# Fitting a nanobody to a DUF3489 domain

The target is a DUF3489 domain-containing protein from an uncultured Roseobacter species, and the sequence used may be just one domain of it.

Target sequence: MTITHSSNQRTGVSGRARARPTRQAELRKLLARKSGASIAQIQKTFGWQPHTVRAAISAQRKSGSVIVRSKTDKGSMYRIVEESGSQ

The binder is a 121-residue nanobody, numbered sequentially along its chain rather than by an antibody scheme.

Starting nanobody: EVQLVESGGGLVQAGGSLRLSCAASGRTSSISAMGWFRQAPGKERTFVARIKWASGSTYYADSVKGRFTISRDNAKNTVYLQMNSLKPEDTAIYYCAAAGPGELEGVFEYWGQGTQVTVSS

The two are predicted to dock like this:
């Protein structure tokens, strides 16, 4: 989803036409917090359904992030503990 | 359900070496990666190293690159952390972790009890 309407015709190559990185960057920041975030917290923050939240977390992992799950009284919390790629 | 048991911790002089082991049992066929994390007194748990089970691909935190080596023994369902050139700042409880299929594949969700490593100056 394009947030800013750029008047000049940057071609809609797949990277720019697919999704603006602002939501993924916000998700990464949320998950990098010391407390992490639950599925429910992410749903509330972004207005996403649970399957969209899970897909977005999976995308963070596939991009190279190391993600842990901790059980708390509030349910499962997911946290990025390392932003990594292959060596 | 996967159970993880660490061993090999202890007291060592700076510059020395230790090898940690972590044996996995239970539903080990669902493990996609294993790794090591550590927690120094008063600090949050931080990433050390991980190895992907299928590919053997390794990844290390910058603070341990060149000093620590993660490896595995498929027959024993065991992962190792060879720690060389130890420094006092490596003092921590070291936790073994495993990533399984769980709710999200590849997310670390199984944890051992931890093993203490103390590096004296």
């Amino acid at each position: 989803m394009t947030i800013t309407h750029s008047s000049n015709q940057r071609t809609g190559v797949s990277g720019r036409a697919r999704a603006r990185p602002t939501r993924q960057a916000e998700l990464r920041k949320l998950l990098a917090r010391k407390s992490g975030a639950s599925i429910a917290q992410i749903q509330k923050t972004f207005g996403w359904q649970p399957h969209t939240v899970r897909a977005a977390i999976s995308a963070q992992r596939k991009s190279g992030s190391v993600i842990v799950r901790s059980k708390t009284d509030k349910g499962s919390m997911y946290r990025i503990v390392e932003e990594s790629g292959s060596q | 359900e996967v159970q993880l048991v660490e061993s090999g911790g202890g007291l060592v002089q700076a510059g020395g070496s230790l090898r940690l082991s972590c044996a996995a049992s239970g539903r080990t066929s669902s493990i996609s990666a294993m790794g090591w994390f550590r927690q120094a007194p008063g600090k949050e748990r931080t990433f050390v190293a991980r190895i992907k089970w299928a590919s053997g691909s390794t990844y290390y935190a910058d603070s341990v690159k060149g000093r620590f080596t993660i490896s595995r023994d498929n027959a024993k369902n065991t992962v190792y952390l060879q720690m060389n050139s130890l420094k006092p700042e490596d003092t921590a409880i070291y936790y073994c972790a495993a990533a399984g299929p769980g709710e999200l594949e590849g997310v670390f969700e199984y944890w051992g009890q931890g093993t203490q490593v103390t590096v004296s100056s």

The target's site combines a helical surface, including R54, I57, S58 and R61, with strands carrying V66 to R69, Y78, R79, V81 and E82. The nanobody's CDR3 loop spans both parts, while CDR2 lies near target S84 and framework residues meet the strands.

Every structure and binding outcome here comes from computation, not experiment. Each round makes replacements in the reference, meaning the best design so far, and compares the variant with it.

Round 1. V107->Y and F108->Y change neighbors in CDR3. Binder V107 rests against target I67, V68, R69 and Y78, while F108 touches V66 and V68 and forms backbone hydrogen bonds with I67 and R69. Binding-wise, the variant is predicted to be badly impaired. It has no reliable placement on the target. Tyrosine may be too large for valine's spot, but the two replacements cannot be judged separately.

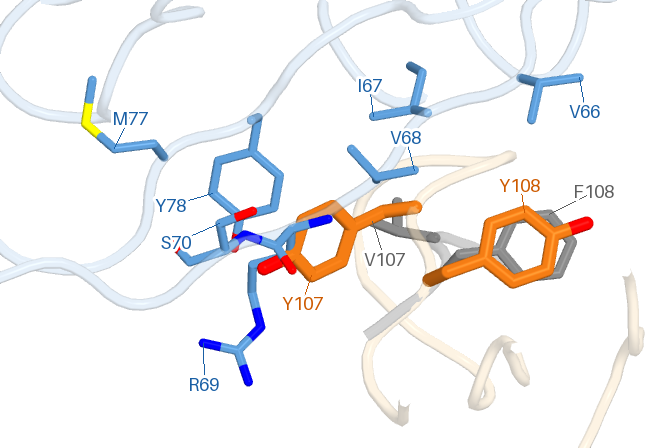
V107->Y and F108->Y laid onto the reference pose near target V66 to R69 and Y78, with old side chains gray, new ones orange and target residues blue. Here and below, any dashes link polar atoms that lie close in one sampled model; some don't hold up in repeat predictions, and the text doesn't count them.

Round 2. T58->N in CDR2 comes with G106->Y in CDR3. Binder T58 only grazes target Q87, and G106 brushes R61 and I67. The binder bearing both is predicted to underperform the reference by a wide margin, and no dependable complex emerges. Such light contacts explain little, though glycine may allow a close approach or a backbone bend that tyrosine cannot.

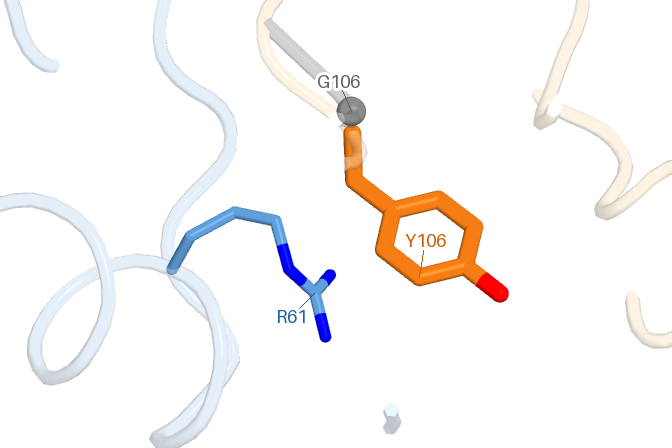
G106->Y beside target R61.

Round 3. Y59->M replaces a CDR2 tyrosine that lies against target E82, S84 and Q87. With this replacement, predicted binding goes up. M59 keeps S84 and reaches V66, and binder E44 gains a salt bridge to target K34. A flexible, nonpolar side chain plausibly fits against the valine better than a rigid ring does. The Y59->M variant becomes the reference.

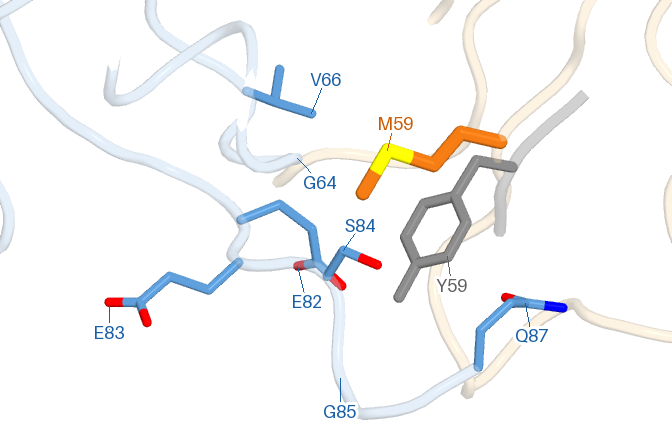
Y59->M among target V66, E82, S84 and Q87.

Round 4. L104->K changes the CDR3 leucine nestled against target R54, I57 and Y78. Set against the reference, the variant's computed binding is judged far worse. The model cannot settle on a bound arrangement. Lysine would put a positive charge beside R54 and remove a hydrophobic partner for I57 and Y78, both likely costs.

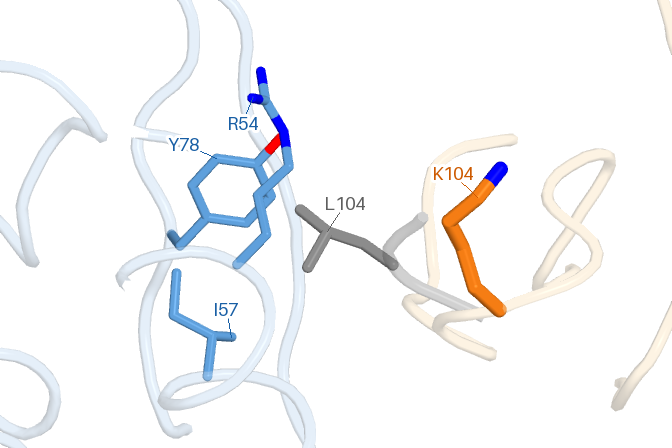
L104->K laid onto the reference pose, with target R54, I57 and Y78.

Round 5. G106->P and F108->R alter the binder's glycine near target R61 and the phenylalanine that covers V66 and V68. In this variant, the modelled interaction is greatly weakened, with no trustworthy pose to inspect. Proline restricts the backbone, and arginine brings charge to a nonpolar patch, so either could be responsible.

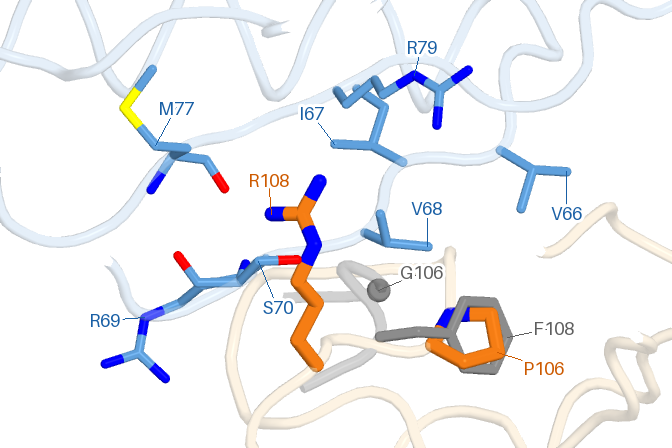
F108->R and G106->P laid onto the reference pose, near target V66 to R69.

Round 6. E109->W replaces the CDR3 glutamate that leans on target R69 and forms a salt bridge with it. The replacement appears to impair predicted binding. W109 still touches R69 and extends to S70 and K71, but the salt bridge is gone. Charge pairing seems to be worth more here than a broader contact surface.

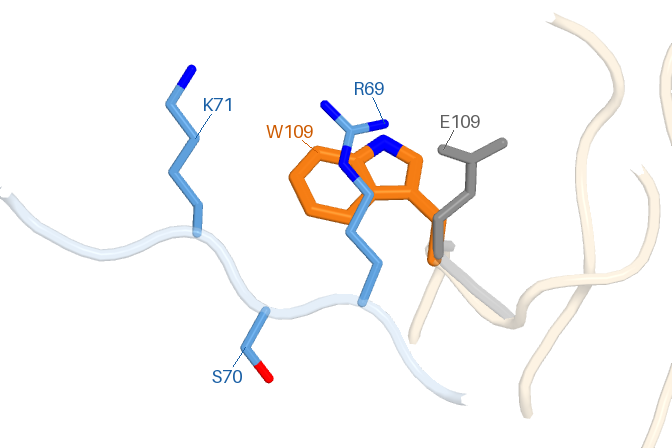
E109->W alongside target R69, S70 and K71.

Round 7. L104->I and F108->I put isoleucine at two CDR3 positions. Binder L104 contacts target R54, I57 and Y78, while F108 covers V66 and V68 and pairs its backbone with I67 and R69. Predicted binding is improved. I104 keeps leucine's partners and adds S58. I108 retains V68 and the backbone bonds but gives up V66, and binder E44 no longer rests against K34. Isoleucine may fit the helix more snugly at 104, and its preference for extended backbones may suit 108, though neither can be credited alone. Both join M59 in the new reference.

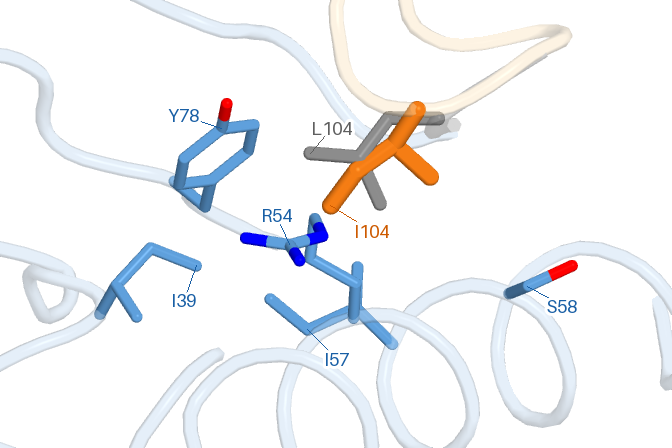
L104->I against target I39, R54, I57, S58 and Y78.

Round 8. G106->W is paired with I108->M. Binder G106 now skims only target R61, while I108 touches V68 and hydrogen-bonds to the backbone of I67 and R69. The binder bearing this pair is expected to fall far short of the reference. Its position on the target is unresolved. Methionine preserves nonpolar character, so the leap from glycine to tryptophan is the likelier problem, though it is not isolated.

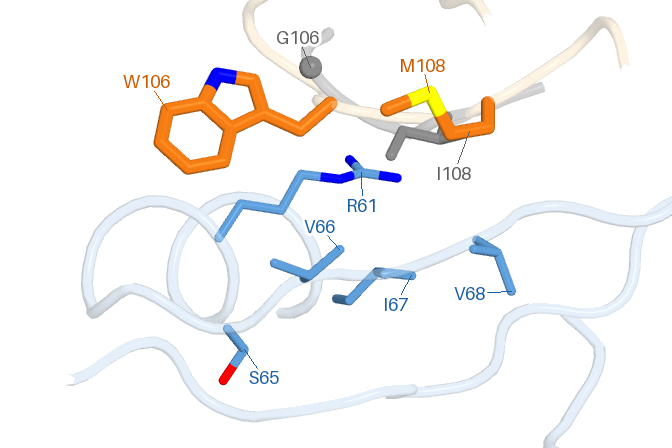
I108->M and G106->W near target R61 and V66 to V68.

Round 9. G106->N changes only the binder's glycine at the edge of target R61. Computed binding goes sharply down. N106 makes fuller contact with R61, but binder E103 loses its contact and salt bridge with R54, and M59 loses S84. Even a modest side chain here seems to shift the loop or the whole binder, suggesting that glycine is valuable for the geometry it permits.

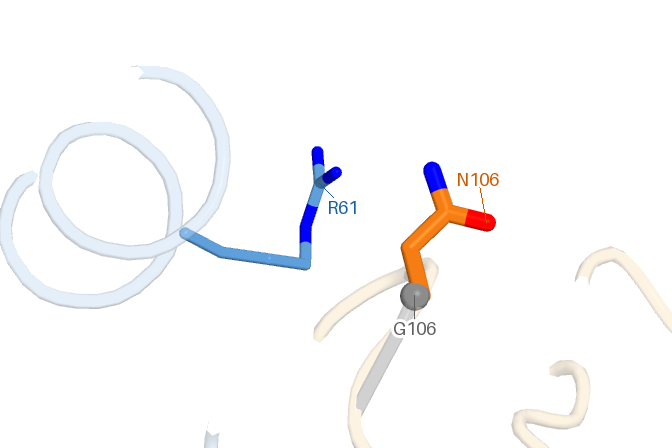
G106->N next to target R61.

Round 10. G106->K and I108->P replace the same glycine near target R61 and the isoleucine whose backbone pairs with I67 and R69. The variant's predicted binding is judged much worse, and no credible docked structure results. Proline has no backbone NH to donate, which would disrupt the pairing, while lysine adds positive charge near an arginine. Both could contribute.

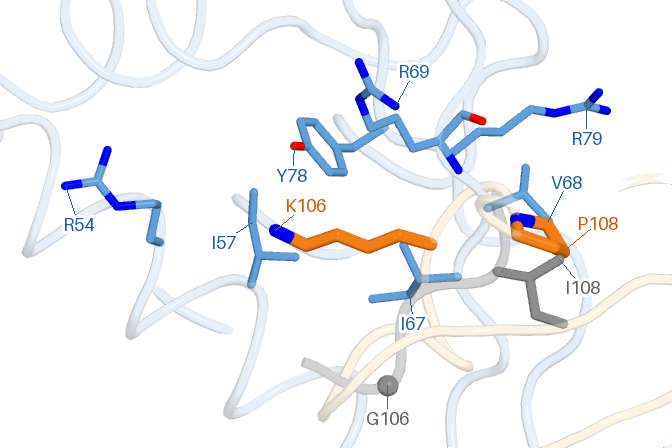
I108->P and G106->K laid onto the reference pose, with target R54, I57, I67 to R69 and Y78.

Round 11. E103->Q comes with I108->Y. Binder E103 forms a salt bridge with target R54 and a hydrogen bond with Y78, and I108 sits against V68. The modelled interaction is weakened. Q103 only grazes its former partners, whereas Y108 keeps the backbone bonds and V68 and reaches V66. In the framework, F37 gains target V66, R45 gains a backbone hydrogen bond to R79, and E44 regains contact with K34 but loses its R79 salt bridge. The missing charge at 103 is a plausible cause, though unproven. Since tyrosine can be accommodated at 108 here, suspicion for round 1 leans toward V107->Y.

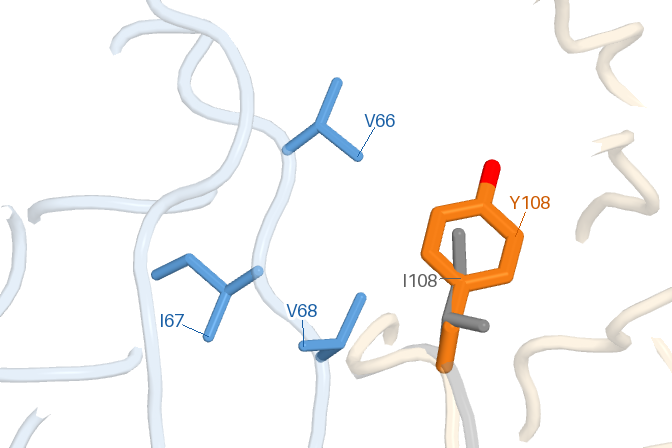
I108->Y beside target V66, I67 and V68.

Round 12. M59->Y restores the original CDR2 residue, together with G106->N. In the reference, binder M59 touches target V66, E82 and S84, and G106 skims R61. The pair appears to impair predicted binding severely. Y59 keeps E82 and S84 but loses V66, and N106 again presses against R61. G106->N was very costly by itself, so it could account for this result without the tyrosine.

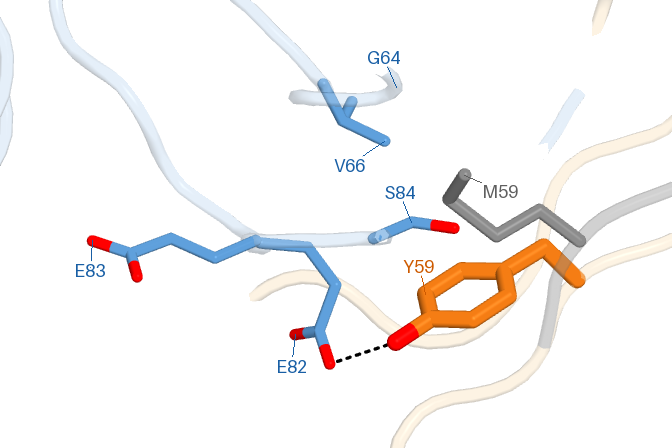
M59->Y near target V66, E82 and S84.

Round 13. I104->P replaces the binder's isoleucine against target R54, I57, S58 and Y78. Binding-wise, the variant is predicted to be impaired. P104 keeps these contacts except S58, but neighboring E103 loses both its R54 salt bridge and its Y78 hydrogen bond. Proline is nonpolar enough to occupy the spot, yet its constrained backbone probably pulls the glutamate out of position.

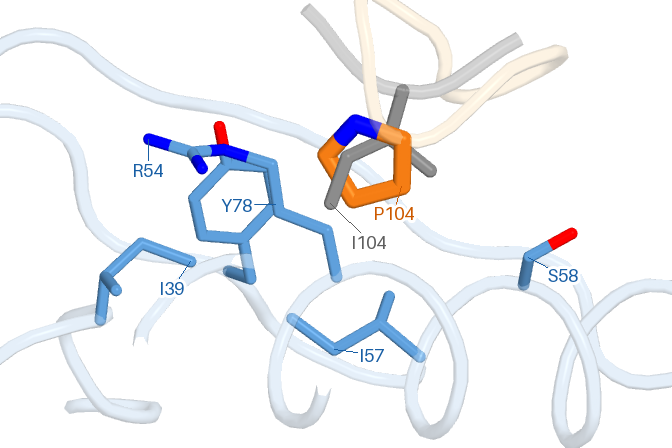
I104->P with target R54, I57, S58 and Y78.

Round 14. I104->Y and V107->W introduce aromatic rings into CDR3. Binder I104 lies against the target's R54 helix, V107 lies against I67 to R69, and both touch Y78. The binder bearing them is predicted to underperform the reference greatly. No convincing binding mode is found. Crowding around Y78 is a reasonable guess, and either ring might cause it.

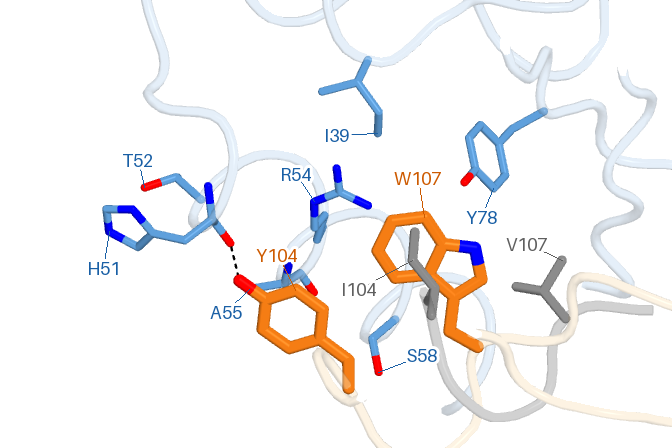
V107->W and I104->Y near target R54, S58 and Y78.

Round 15. I104->H and E105->W change the binder's isoleucine by target I57 and Y78 and the adjacent glutamate, which has a backbone hydrogen bond to R61. Expected binding drops steeply, and the bound orientation is uncertain. Histidine makes 104 more polar, while tryptophan adds bulk and removes a negative charge near the arginine. Their separate effects are unknown.

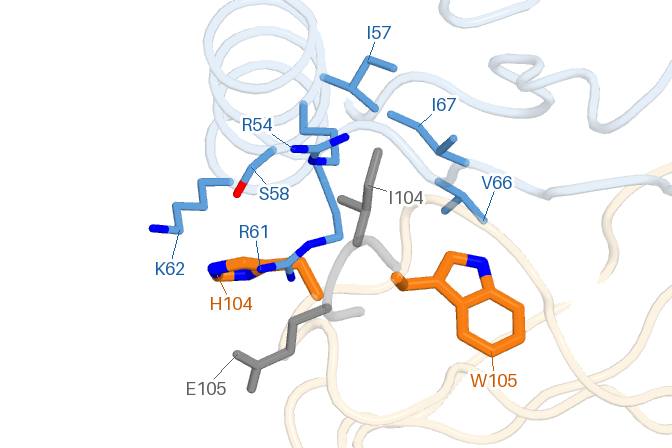
I104->H and E105->W laid onto the reference pose, near target R54, I57, S58 and R61.

Round 16. M59->N accompanies G106->E. Binder M59 spans target V66, E82 and S84, and G106 lies just within reach of R61. Against the reference, computed binding is judged far worse. E106 forms a salt bridge with R61, but binder K52 also ends up near that like-charged arginine, and E103 loses its hydrogen bond to Y78. The shorter N59 merely brushes G64. The new charge pair apparently cannot offset the lost CDR2 contacts and the disturbance to CDR3.

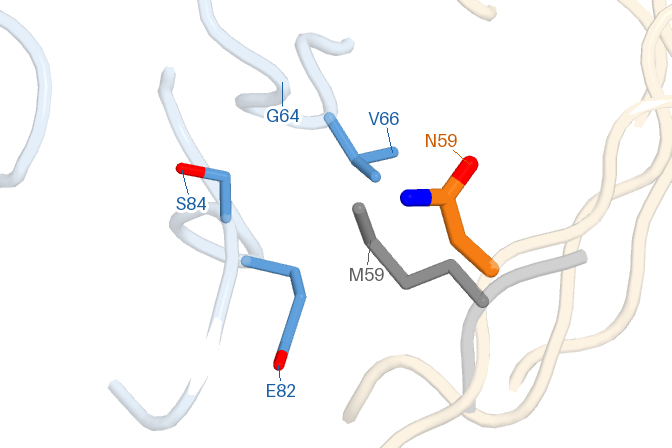
M59->N near target G64, V66, E82 and S84.

Round 17. E103->K and I108->P replace the binder's glutamate paired with target R54 and the isoleucine backbone-bonded to I67 and R69. The predicted interaction is drastically weakened, leaving no reliable complex. Reversing the charge would turn attraction to R54 into repulsion, and proline would disturb the backbone pairing. Either might suffice.

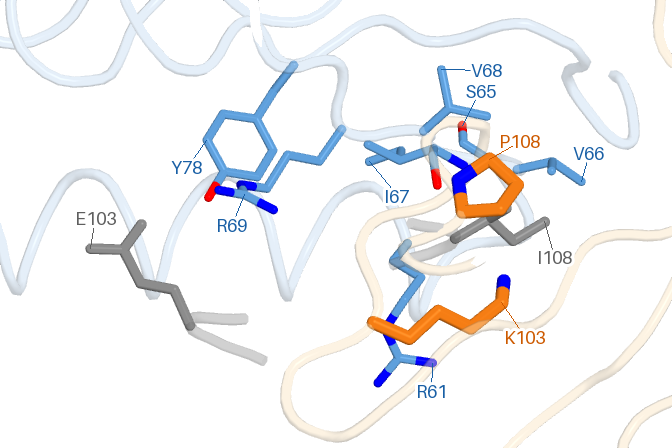
I108->P and E103->K laid onto the reference pose, with target R61, V66 to R69 and Y78.

The best design overall is the round 7 variant, carrying Y59->M, L104->I and F108->I. It is predicted to bind far better than the starting nanobody, with moderate confidence in the modelled interface.

Final nanobody: EVQLVESGGGLVQAGGSLRLSCAASGRTSSISAMGWFRQAPGKERTFVARIKWASGSTMYADSVKGRFTISRDNAKNTVYLQMNSLKPEDTAIYYCAAAGPGEIEGVIEYWGQGTQVTVSS

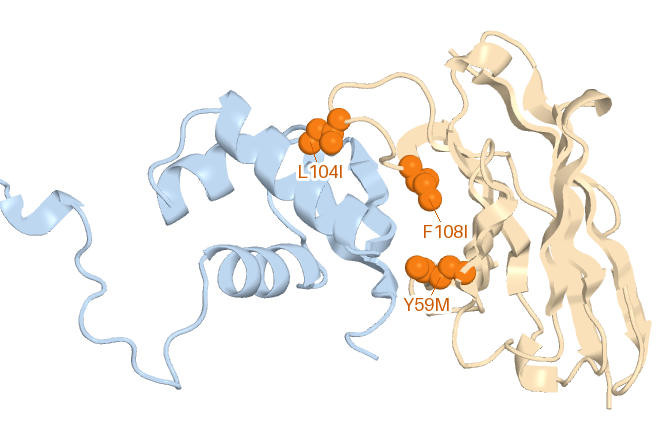
The whole final complex, with the target pale blue, the binder pale orange and side chains that differ from the start as orange spheres.

So what does this target want from a binder? The predictions favor a CDR3 with compact hydrophobic side chains flanked by acidic ones. Binder I104 fits against target R54, I57, S58 and Y78, V107 meets the strands, and I108 covers V68 while its backbone pairs with I67 and R69. Glutamates at 103 and 109 match target R54 and R69, and E105 has a backbone hydrogen bond to R61. The evidence for 103, 105, 107 and 108 comes only from paired replacements, so those preferences are less certain.

Outside CDR3, the predictions favor flexible, nonpolar methionine at 59, within reach of target V66. Framework F37, F47 and W111 cover the target's valines and E44 pairs with R79, though none of these was varied.

Above all, the predictions favor keeping glycine at 106, since every variant that replaces it fares far worse. They also argue against lysine or proline at 104 and tryptophan in place of E109. More tentatively, they discourage large rings at 104 and 107, proline at 108 and loss of the negative charge at 103. On this surface, a new contact seems to help only when the loop's shape and its key charge pairs survive.